User: The target is the SH2 domain of mouse signal-transducing adaptor protein 2.
Target sequence: WCFLQVSRLEAQLLLERYPECGNLLLRPGGDGKDSVSVTTRQILNGSPVVKHYKVKRAGSKYVIDVEDPFSCPSLEAVVNYFVTHTKRALVPFLLDE
Starting nanobody, the binder: QVQLQESGGGLEQPGGSLRLSCATSGVAVSAAISGWYRQAPGKQRELVATFYDEDTVAYADFVEGRFTISRDNAKNTVYLQMNGLRPEDTAVYYCHAFNPRRGRRRLRKYWGQGTQVTVSS

Co-folded model of the target and the binder:
Amino acid sequence: WCFLQVSRLEAQLLLERYPECGNLLLRPGGDGKDSVSVTTRQILNGSPVVKHYKVKRAGSKYVIDVEDPFSCPSLEAVVNYFVTHTKRALVPFLLDE
Amino acid sequence: QVQLQESGGGLEQPGGSLRLSCATSGVAVSAAISGWYRQAPGKQRELVATFYDEDTVAYADFVEGRFTISRDNAKNTVYLQMNGLRPEDTAVYYCHAFNPRRGRRRLRKYWGQGTQVTVSS
């Protein structure tokens, strides 16, 4: 799945440089804790935009920090949230190991 | 096969300089996002500097103008010139590259073995 050990900057560069590989990834947050961020490359008003979303921990759950916060039981569910709520316009970034 | 081999690490005094090299085979450094990460003991690996495309580079904020990434496309080698070294720069420095096979809709991440940089306090 699409949790990548990349910085915020590297995530943006990957999605801009390799758009054919996907447009959605999860990564460590930048605060040095067990935080998680979501980085996407979306087409908004006809223009590509890289967006970063924080995922907050609330007990055993993950809360996506958006205008209408959404609670998820797992990181996999966070990915599914972005895929389904964009009508599959967001596709996980494919990285072979 | 993509292979990355770092060299040039060592022990330096604060304010000193080192030049790291990453000899690369199996992928053209001109065609890939490639560059340097570092990892200090007990910390996560963090981006130091990377090429974004042919003419564009990006640096982490902590670099503060002290490091310069460069490359020699003919030797397929990426360099990191490190000046103004500080004790907090002590870490293992890793070369990395992503495989630029765009037509396959897949990317692969490669790392070198790392080279130790130690800056005395």
């Amino acid at each position: 799945w699409c949790f990548l050990q990349v910085s915020r900057l590297e995530a943006q560069l990957l999605l801009e440089r390799y758009p054919e590989c996907g447009n959605l990834l999860l990564r460590p947050g930048g605060d040095g804790k067990d935080s998680v961020s979501v980085t996407t490359r979306q087409i908004l008003n006809g223009s590509p935009v890289v967006k970063h979303y924080k995922v907050k921990r609330a007990g055993s759950k993950y809360v996506i920090d958006v205008e209408d916060p959404f609670s998820c039981p797992s990181l996999e569910a966070v990915v599914n949230y972005f895929v389904t709520h964009t009508k599959r316009a967001l596709v996980p970034f494919l990285l072979d190991e | 096969q993509v292979q990355l081999q770092e060299s040039g690490g060592g022990l330096e005094q604060p304010g000193g300089s080192l030049r790291l090299s990453c000899a690369t085979s199996g992928v053209a450094v001109s065609a890939a996002i490639s560059g340097w990460y570092r990892q200090a003991p007990g910390k996560q690996r963090e981006l130091v500097a990377t090429f974004y495309d042919e003419d564009t580079v990006a640096y982490a904020d902590f670099v503060e103008g002290r490091f310069t990434i460069s490359r020699d496309n003919a030797k397929n080698t990426v360099y990191l010139q490190m000046n103004g070294l500080r004790p907090e720069d002590t870490a293992v420095y890793y070369c990395h590259a992503f495989n630029p096979r765009r037509g396959r809709r897949r990317l692969r991440k490669y790392w070198g073995q790392g080279t130790q940089v130690t800056v005395s306090s």
All the structures and binding effects discussed here are computed by a structural model; they are likely, but no experiment has verified them.

User: Which direction does the predicted affinity for the target move with A31T?

Expert: Nowhere; it is predicted to stay about level, so the starting sequence remains the working design. Numbering runs sequentially along each chain. Binder residue 31 sits in CDR1, where its backbone hydrogen-bonds to target R17. T31 keeps that bond, and since the backbone makes it, the small change of side chain probably matters little.

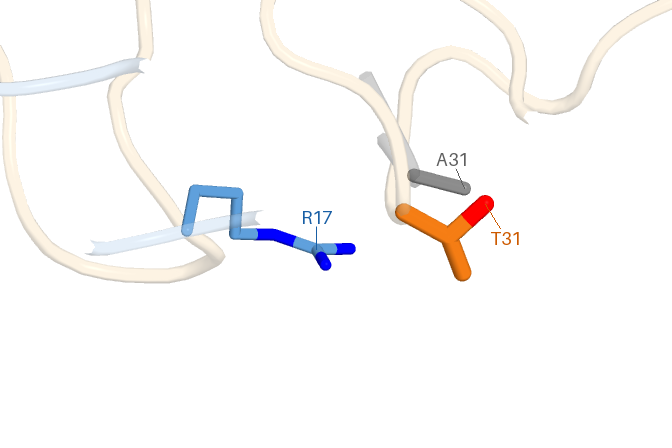
A31T in the binder, old side chain gray and new one orange, beside target R17 in blue. Here and below, any dashes link polar atoms that lie close in one sampled model; the text goes by what most predictions agree on, which may be fewer bonds.

User: Would the variant with A31T and R102S together bind the target less well than the working design?

Expert: No, about as well, by prediction, and the working design stays as it was. T31 again keeps its backbone bond to target R17. Residue 102, in CDR3, has no steady target contact as either arginine or serine, which fits the lack of effect.

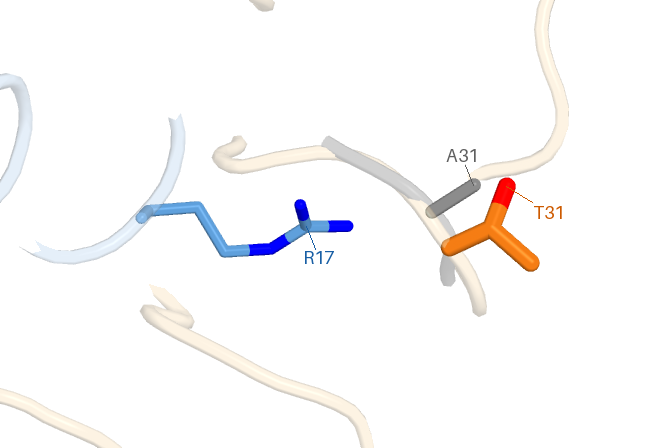
A31T in the variant that also carries R102S, with target R17.

User: Does combining T50V with L107R enhance binding of the binder to the target?

Expert: No, it is predicted to reduce binding severely, and neither mutation is kept. L107, in CDR3, nestles against target Y18, F93 and L95, while its backbone pairs with target L94 and D96. T50, in CDR2, only grazes target L13. The model finds no reliable placement for the variant. A likely reason is that R107 puts a charge into a greasy site, though the two mutations are not separated.

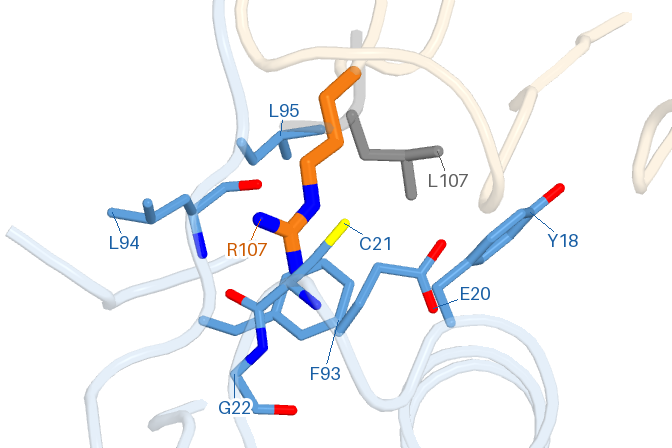
L107R laid onto the earlier design's pose, near target Y18, F93, L94 and L95.

User: If A28D were made, would binding to the target suffer?

Expert: No, it is predicted to hold steady, and the working design is unchanged. Position 28 is in CDR1, and neither the alanine nor the aspartate has a steady contact with the target. The new negative charge probably sits too far away to matter much here.

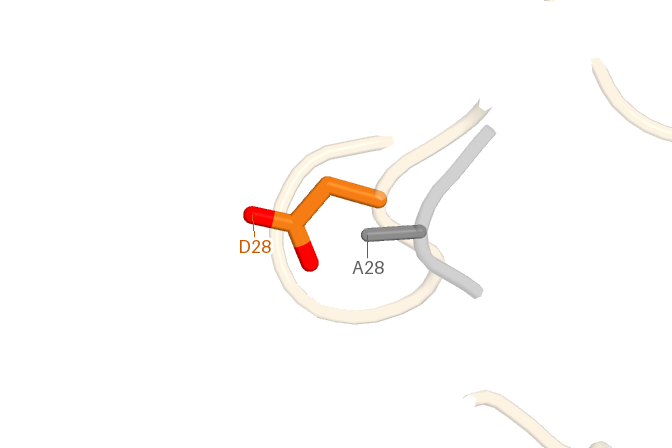
A28D in the binder, with no target residue close enough to be drawn.

User: Does the binder bind the target better with A31T and L107V?

Expert: Yes, better, by prediction, and both mutations enter the working design. V107 keeps L107's contacts with target Y18, F93 and L95 and its backbone pairing with L94 and D96, and it also reaches target C21. Elsewhere, Y52 gains contact with target R17, while I33 loses a backbone hydrogen bond to Y18 and R106 loses some contact with D96. A31T alone is predicted to be neutral, so L107V is the likelier source of the gain, perhaps because the smaller greasy side chain fits the site better.

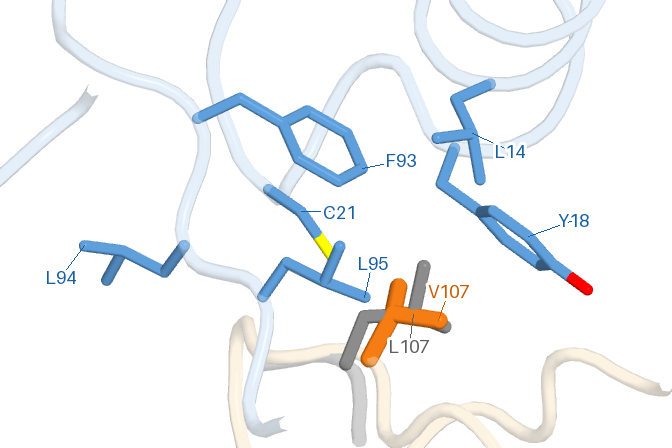
L107V in the binder, near target Y18, C21, F93 and L95.

User: Can you please tell me, is the variant with Y52L and R105G better, worse, or the same as the working design for binding the target?

Expert: Worse, by prediction, so both mutations are dropped. Y52, in CDR2, lies against target L13, E16 and R17, and its side chain hydrogen-bonds to the backbone of R17. R105, in CDR3, only brushes target E20, C21 and L94. The variant has no dependable pose. Leucine cannot make the tyrosine's hydrogen bond, which may contribute, but the pair leaves the blame unassigned.

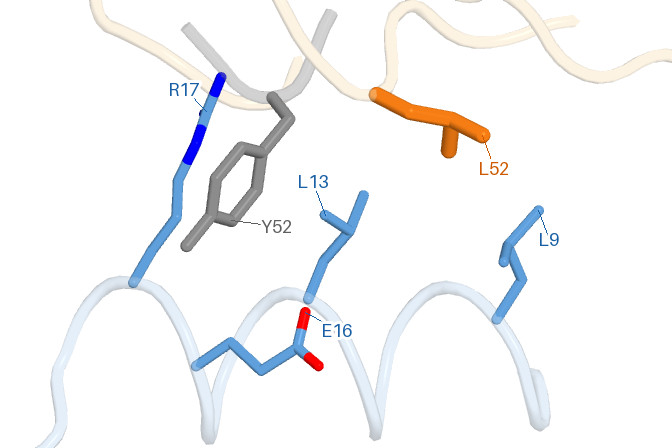
Y52L in the binder, near target L13, E16 and R17.

User: Which direction does the predicted affinity move with I33R?

Expert: Downward, and by a large margin, so I33 stays. This CDR1 isoleucine rests on target L13, L14, R17 and Y18. With arginine there, the model no longer settles on a trustworthy pose. The probable problem is a long, charged side chain placed among leucines and close to the like-charged R17.

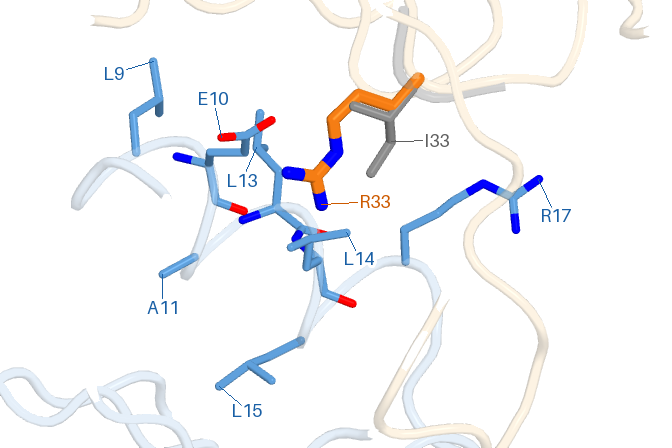
I33R laid onto the earlier design's pose, near target L13, L14 and R17.

User: Would the K109R variant bind the target less well than the working design?

Expert: No, it is predicted to bind better, and R109 joins the working design. K109, at the end of CDR3, hydrogen-bonds through its side chain to the backbone of target Q5, while its own backbone pairs with target D96. R109 keeps both and adds salt bridges with target E10 and E97. Those new charge pairs are the likely source of the gain.

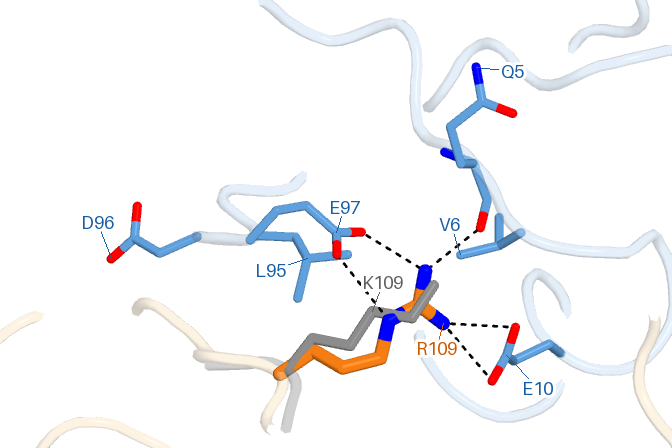
K109R in the binder, near target Q5, E10, D96 and E97.

User: Does the V57T variant enhance binding of the binder to the target?

Expert: No, binding is predicted to be essentially unaltered, and V57 is retained. This CDR2 position has no steady target contact with either side chain. Valine and threonine are also similar in size, so a small effect is unsurprising.

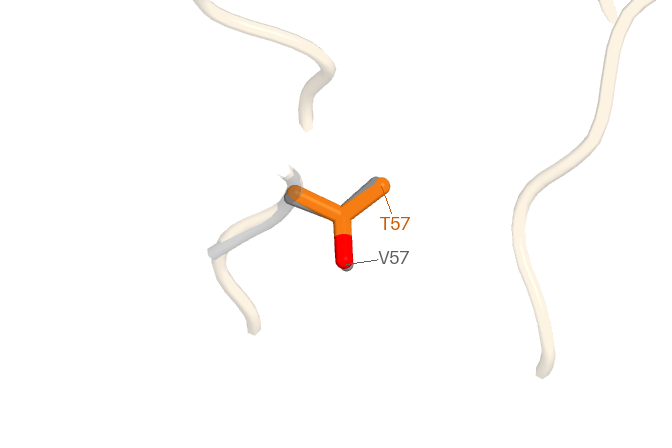
V57T in the binder, with no target residue close enough to be drawn.

User: If S34M and N99D were made together, would binding to the target suffer?

Expert: Yes, it is predicted to suffer badly, and the working design stands. S34 is in CDR1 and N99 in CDR3, and neither has a steady contact with the target. Even so, the variant loses its reliable pose. The contacts don't explain why, and this pair alone cannot say which mutation is responsible.

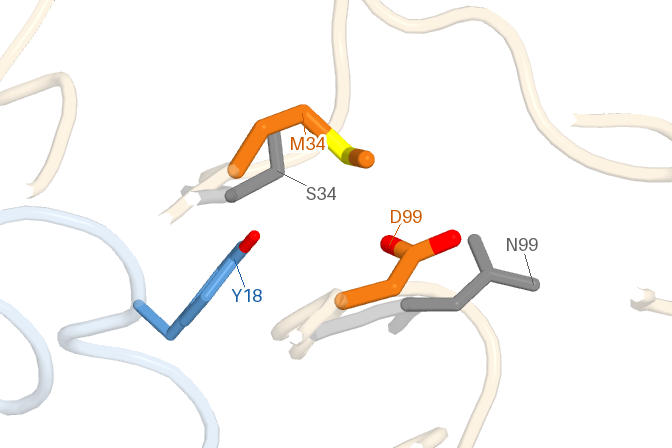
S34M and N99D laid onto the earlier design's pose, near target Y18.

User: Does the binder bind the target better with N99D alone?

Expert: No, far worse, by prediction, and N99 stays. This single mutation is enough to cost the model its confident pose, so N99D can account for much of the harm in the pair, while the effect of S34M remains unknown. N99 has no steady target contact to lose. The swap adds a negative charge at a similar size, but the contacts don't show how that does the damage.

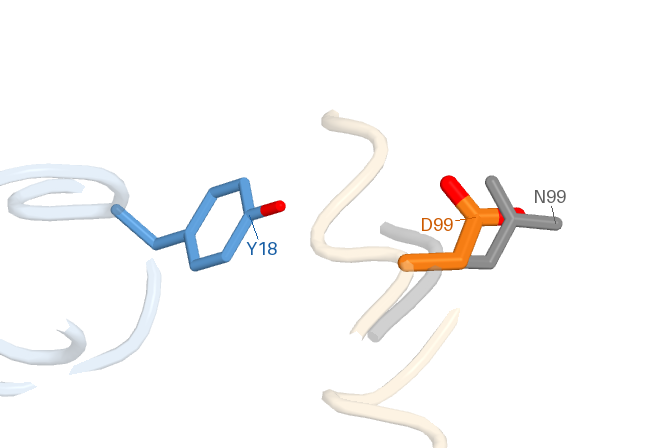
N99D laid onto the earlier design's pose, near target Y18.

User: Can you please tell me, is the variant with A28D and R102S better, worse, or the same as the working design for binding the target?

Expert: Worse, by prediction, so neither mutation is carried forward. Neither residue touches the target steadily before or after, yet the modelled pose shifts. T31 loses its backbone bond to target R17, and I33 loses L13 and L14. In return, Y37 hydrogen-bonds to the backbone of Q5, and Y52 reaches E10. The lost greasy contact may outweigh those polar gains. Why these two mutations trigger the shift is unclear, since A28D alone was neutral in the starting design, as was R102S beside A31T.

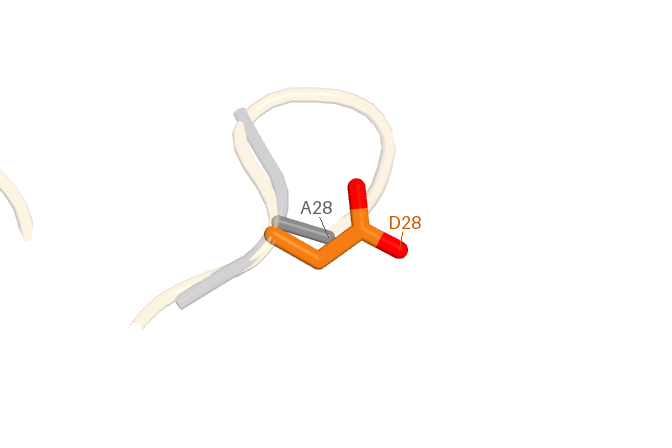
A28D, with the old binder laid onto the new pose and no target residue close enough to be drawn.

User: Which direction does the predicted affinity move with V107F?

Expert: Downward, steeply, so V107 remains. The valine lies against target Y18, C21, F93 and L95, with its backbone paired to L94 and D96. Phenylalanine leaves the model without a convincing pose. It is greasy too, so its bulk is the likelier fault.

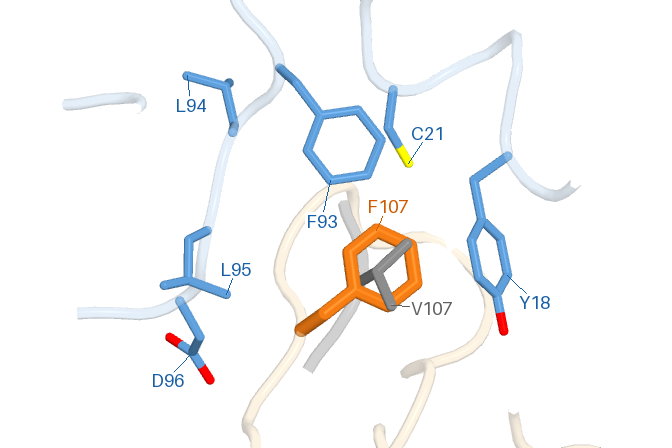
V107F in the binder, near target Y18, C21, F93 and L95.

User: Would the variant with Y52W and R106N bind the target less well than the working design?

Expert: Yes, far less well, by prediction, and both mutations are rejected. W52 still touches target L13, and exchanges E16 for L14 and R17. R106, in CDR3, rests on target L94 and forms a salt bridge with D96; N106 merely skims F3. A58 also loses L9, and R109 loses its salt bridge with E97. The missing charge pairs plausibly hurt, but the mutations come together, so the share due to W52 is unknown.

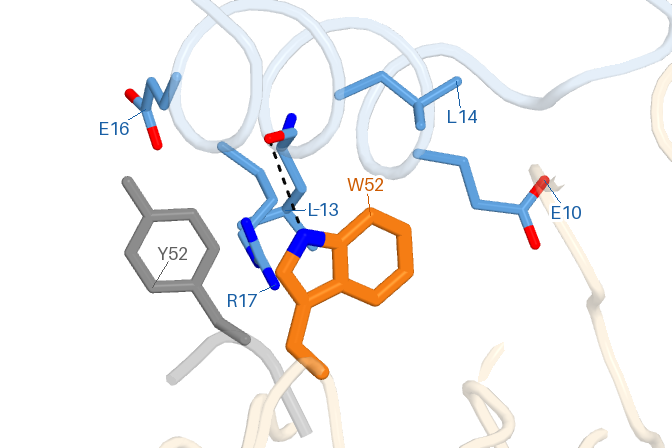
Y52W in the binder, near target L13, L14, E16 and R17.

User: Does pairing R101N with R105P enhance binding of the binder to the target?

Expert: No, it is predicted to reduce binding, and the working design keeps both arginines. R101, in CDR3, makes a salt bridge with target D96, and N101 has no steady contact. Residue 105 touches target E20, C21 and L94 only lightly, as arginine or as proline. The lost charge pair at 101 is a reasonable suspect, though neither mutation is tested alone.

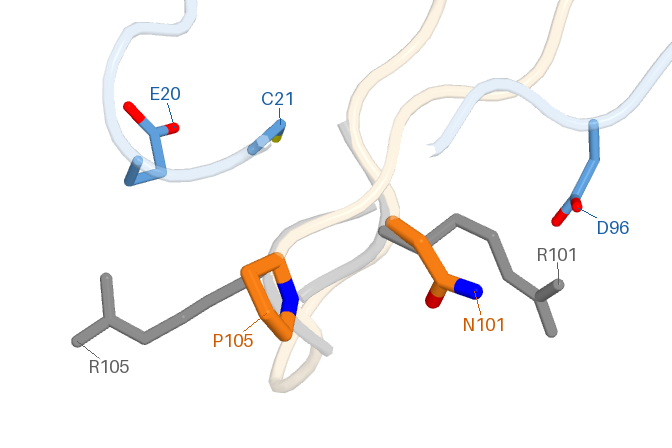
R101N and R105P in the binder, near target E20, C21 and D96.

User: If R109Q were made, would binding to the target suffer?

Expert: Yes, it is predicted to suffer, so R109 is kept. Q109 touches target L95 but gives up the salt bridges with E10 and E97, the hydrogen bond to the backbone of Q5 and the backbone pairing with D96. F98 also leaves E10, though its backbone gains a bond to Y18. Glutamine is polar but uncharged, so it cannot replace the salt bridges.

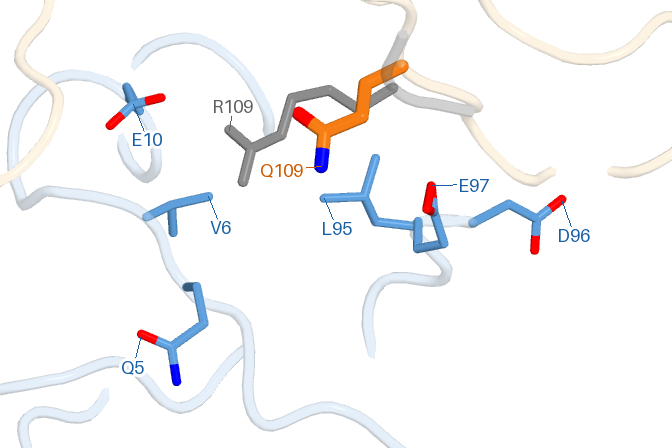
R109Q in the binder, near target Q5, E10, L95, D96 and E97.

User: Does the binder bind the target better with F98I and P100V?

Expert: No, worse, by prediction, and both CDR3 residues stay as they were. F98 covers target E10, L14 and L95. I98 keeps L14 and gains Y18, including a backbone hydrogen bond, but loses E10 and L95. V100 still touches Y18, as P100 does, while I33 loses L13 and L14. Isoleucine's smaller, non-aromatic surface may cover this patch less well, though the pair is not separated.

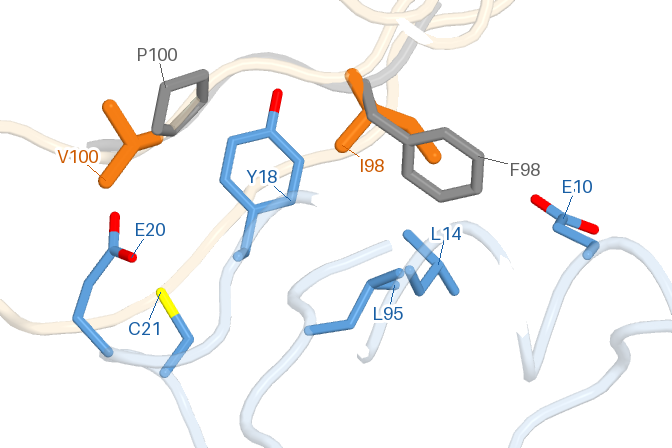
F98I and P100V in the binder, near target E10, L14, Y18 and L95.

User: Can you please tell me, is the variant with Y52S and R105P better, worse, or the same as the working design for binding the target?

Expert: About the same, by prediction, so the working design does not change. S52 keeps target L13 but loses E16, as expected of a smaller side chain. P105 keeps the light contacts of R105, and H96 gains a hydrogen bond to E10, which may offset the loss.

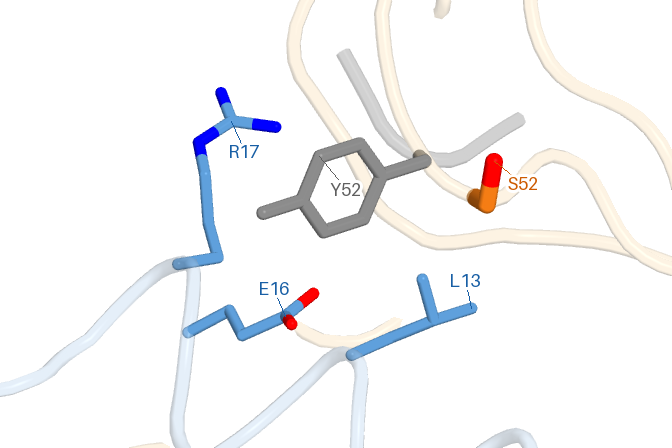
Y52S in the binder, near target L13, E16 and R17.

User: Which direction does the predicted affinity move with D55G and G103R together?

Expert: Upward, and both mutations enter the working design. Neither D55, in CDR2, nor G103, in CDR3, touches the target steadily, and nor do their replacements. The changes appear nearby: R102 forms a salt bridge with target E20, though it also sits close to the like-charged R17, and H96 hydrogen-bonds to E10. R101 loses its salt bridge with D96. Removing a negative charge and adding a positive one may suit the acidic residues on this surface, but the credit cannot be divided.

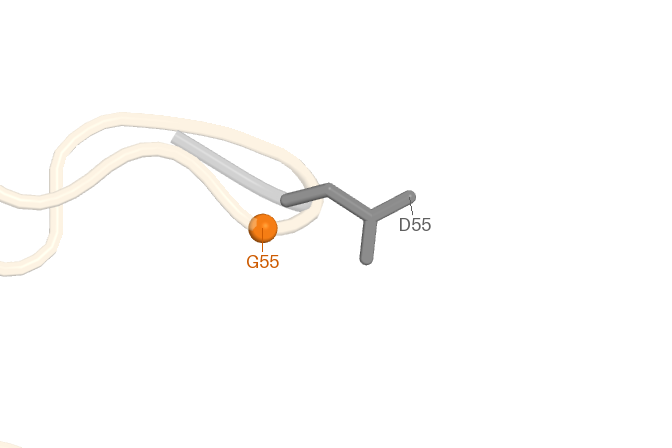
D55G in the binder, with no target residue close enough to be drawn.

User: Which design is the overall best, and how does it compare with the start?

Expert: It is the one that carries A31T, L107V, K109R, D55G and G103R, and it is predicted to bind far better than the starting nanobody.
Final sequence: QVQLQESGGGLEQPGGSLRLSCATSGVAVSTAISGWYRQAPGKQRELVATFYDEGTVAYADFVEGRFTISRDNAKNTVYLQMNGLRPEDTAVYYCHAFNPRRRRRRVRRYWGQGTQVTVSS

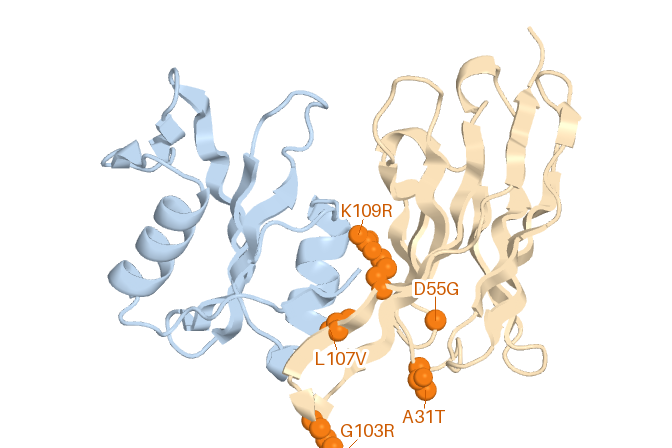
The whole final complex, target pale blue and binder pale orange, with the side chains that differ from the start as orange spheres.

User: So what does this target want from a binder?

Expert: The predictions favor a greasy center ringed by positive charge. At the center, position 107 wants a compact aliphatic side chain against target Y18, C21, F93 and L95: valine is predicted to beat leucine, phenylalanine fails, and arginine fails in a pair. Position 33 wants a greasy residue such as isoleucine against L13 and L14, and arginine there is strongly disfavored. F98 and P100 extend this contact, and replacing them together is predicted to cost binding.

Around that center, the target offers acids. Position 109 favors arginine, which reaches E10 and E97; lysine is predicted to be weaker, and so is glutamine in arginine's place. R106 pairs with D96 and is best kept, though its loss was modelled only alongside Y52W. R101 and R102 can also find acidic partners, D96 and E20, but R101 was replaced only in a pair, and R102S appears neutral in one pair and harmful in another.

Position 52 is less clear: tyrosine serves well, serine is tolerated beside R105P, and leucine and tryptophan appear only in weaker pairs. Avoid N99D, which is predicted to be very damaging even though N99 has no steady target contact. Lack of contact, then, does not make a position safe to change.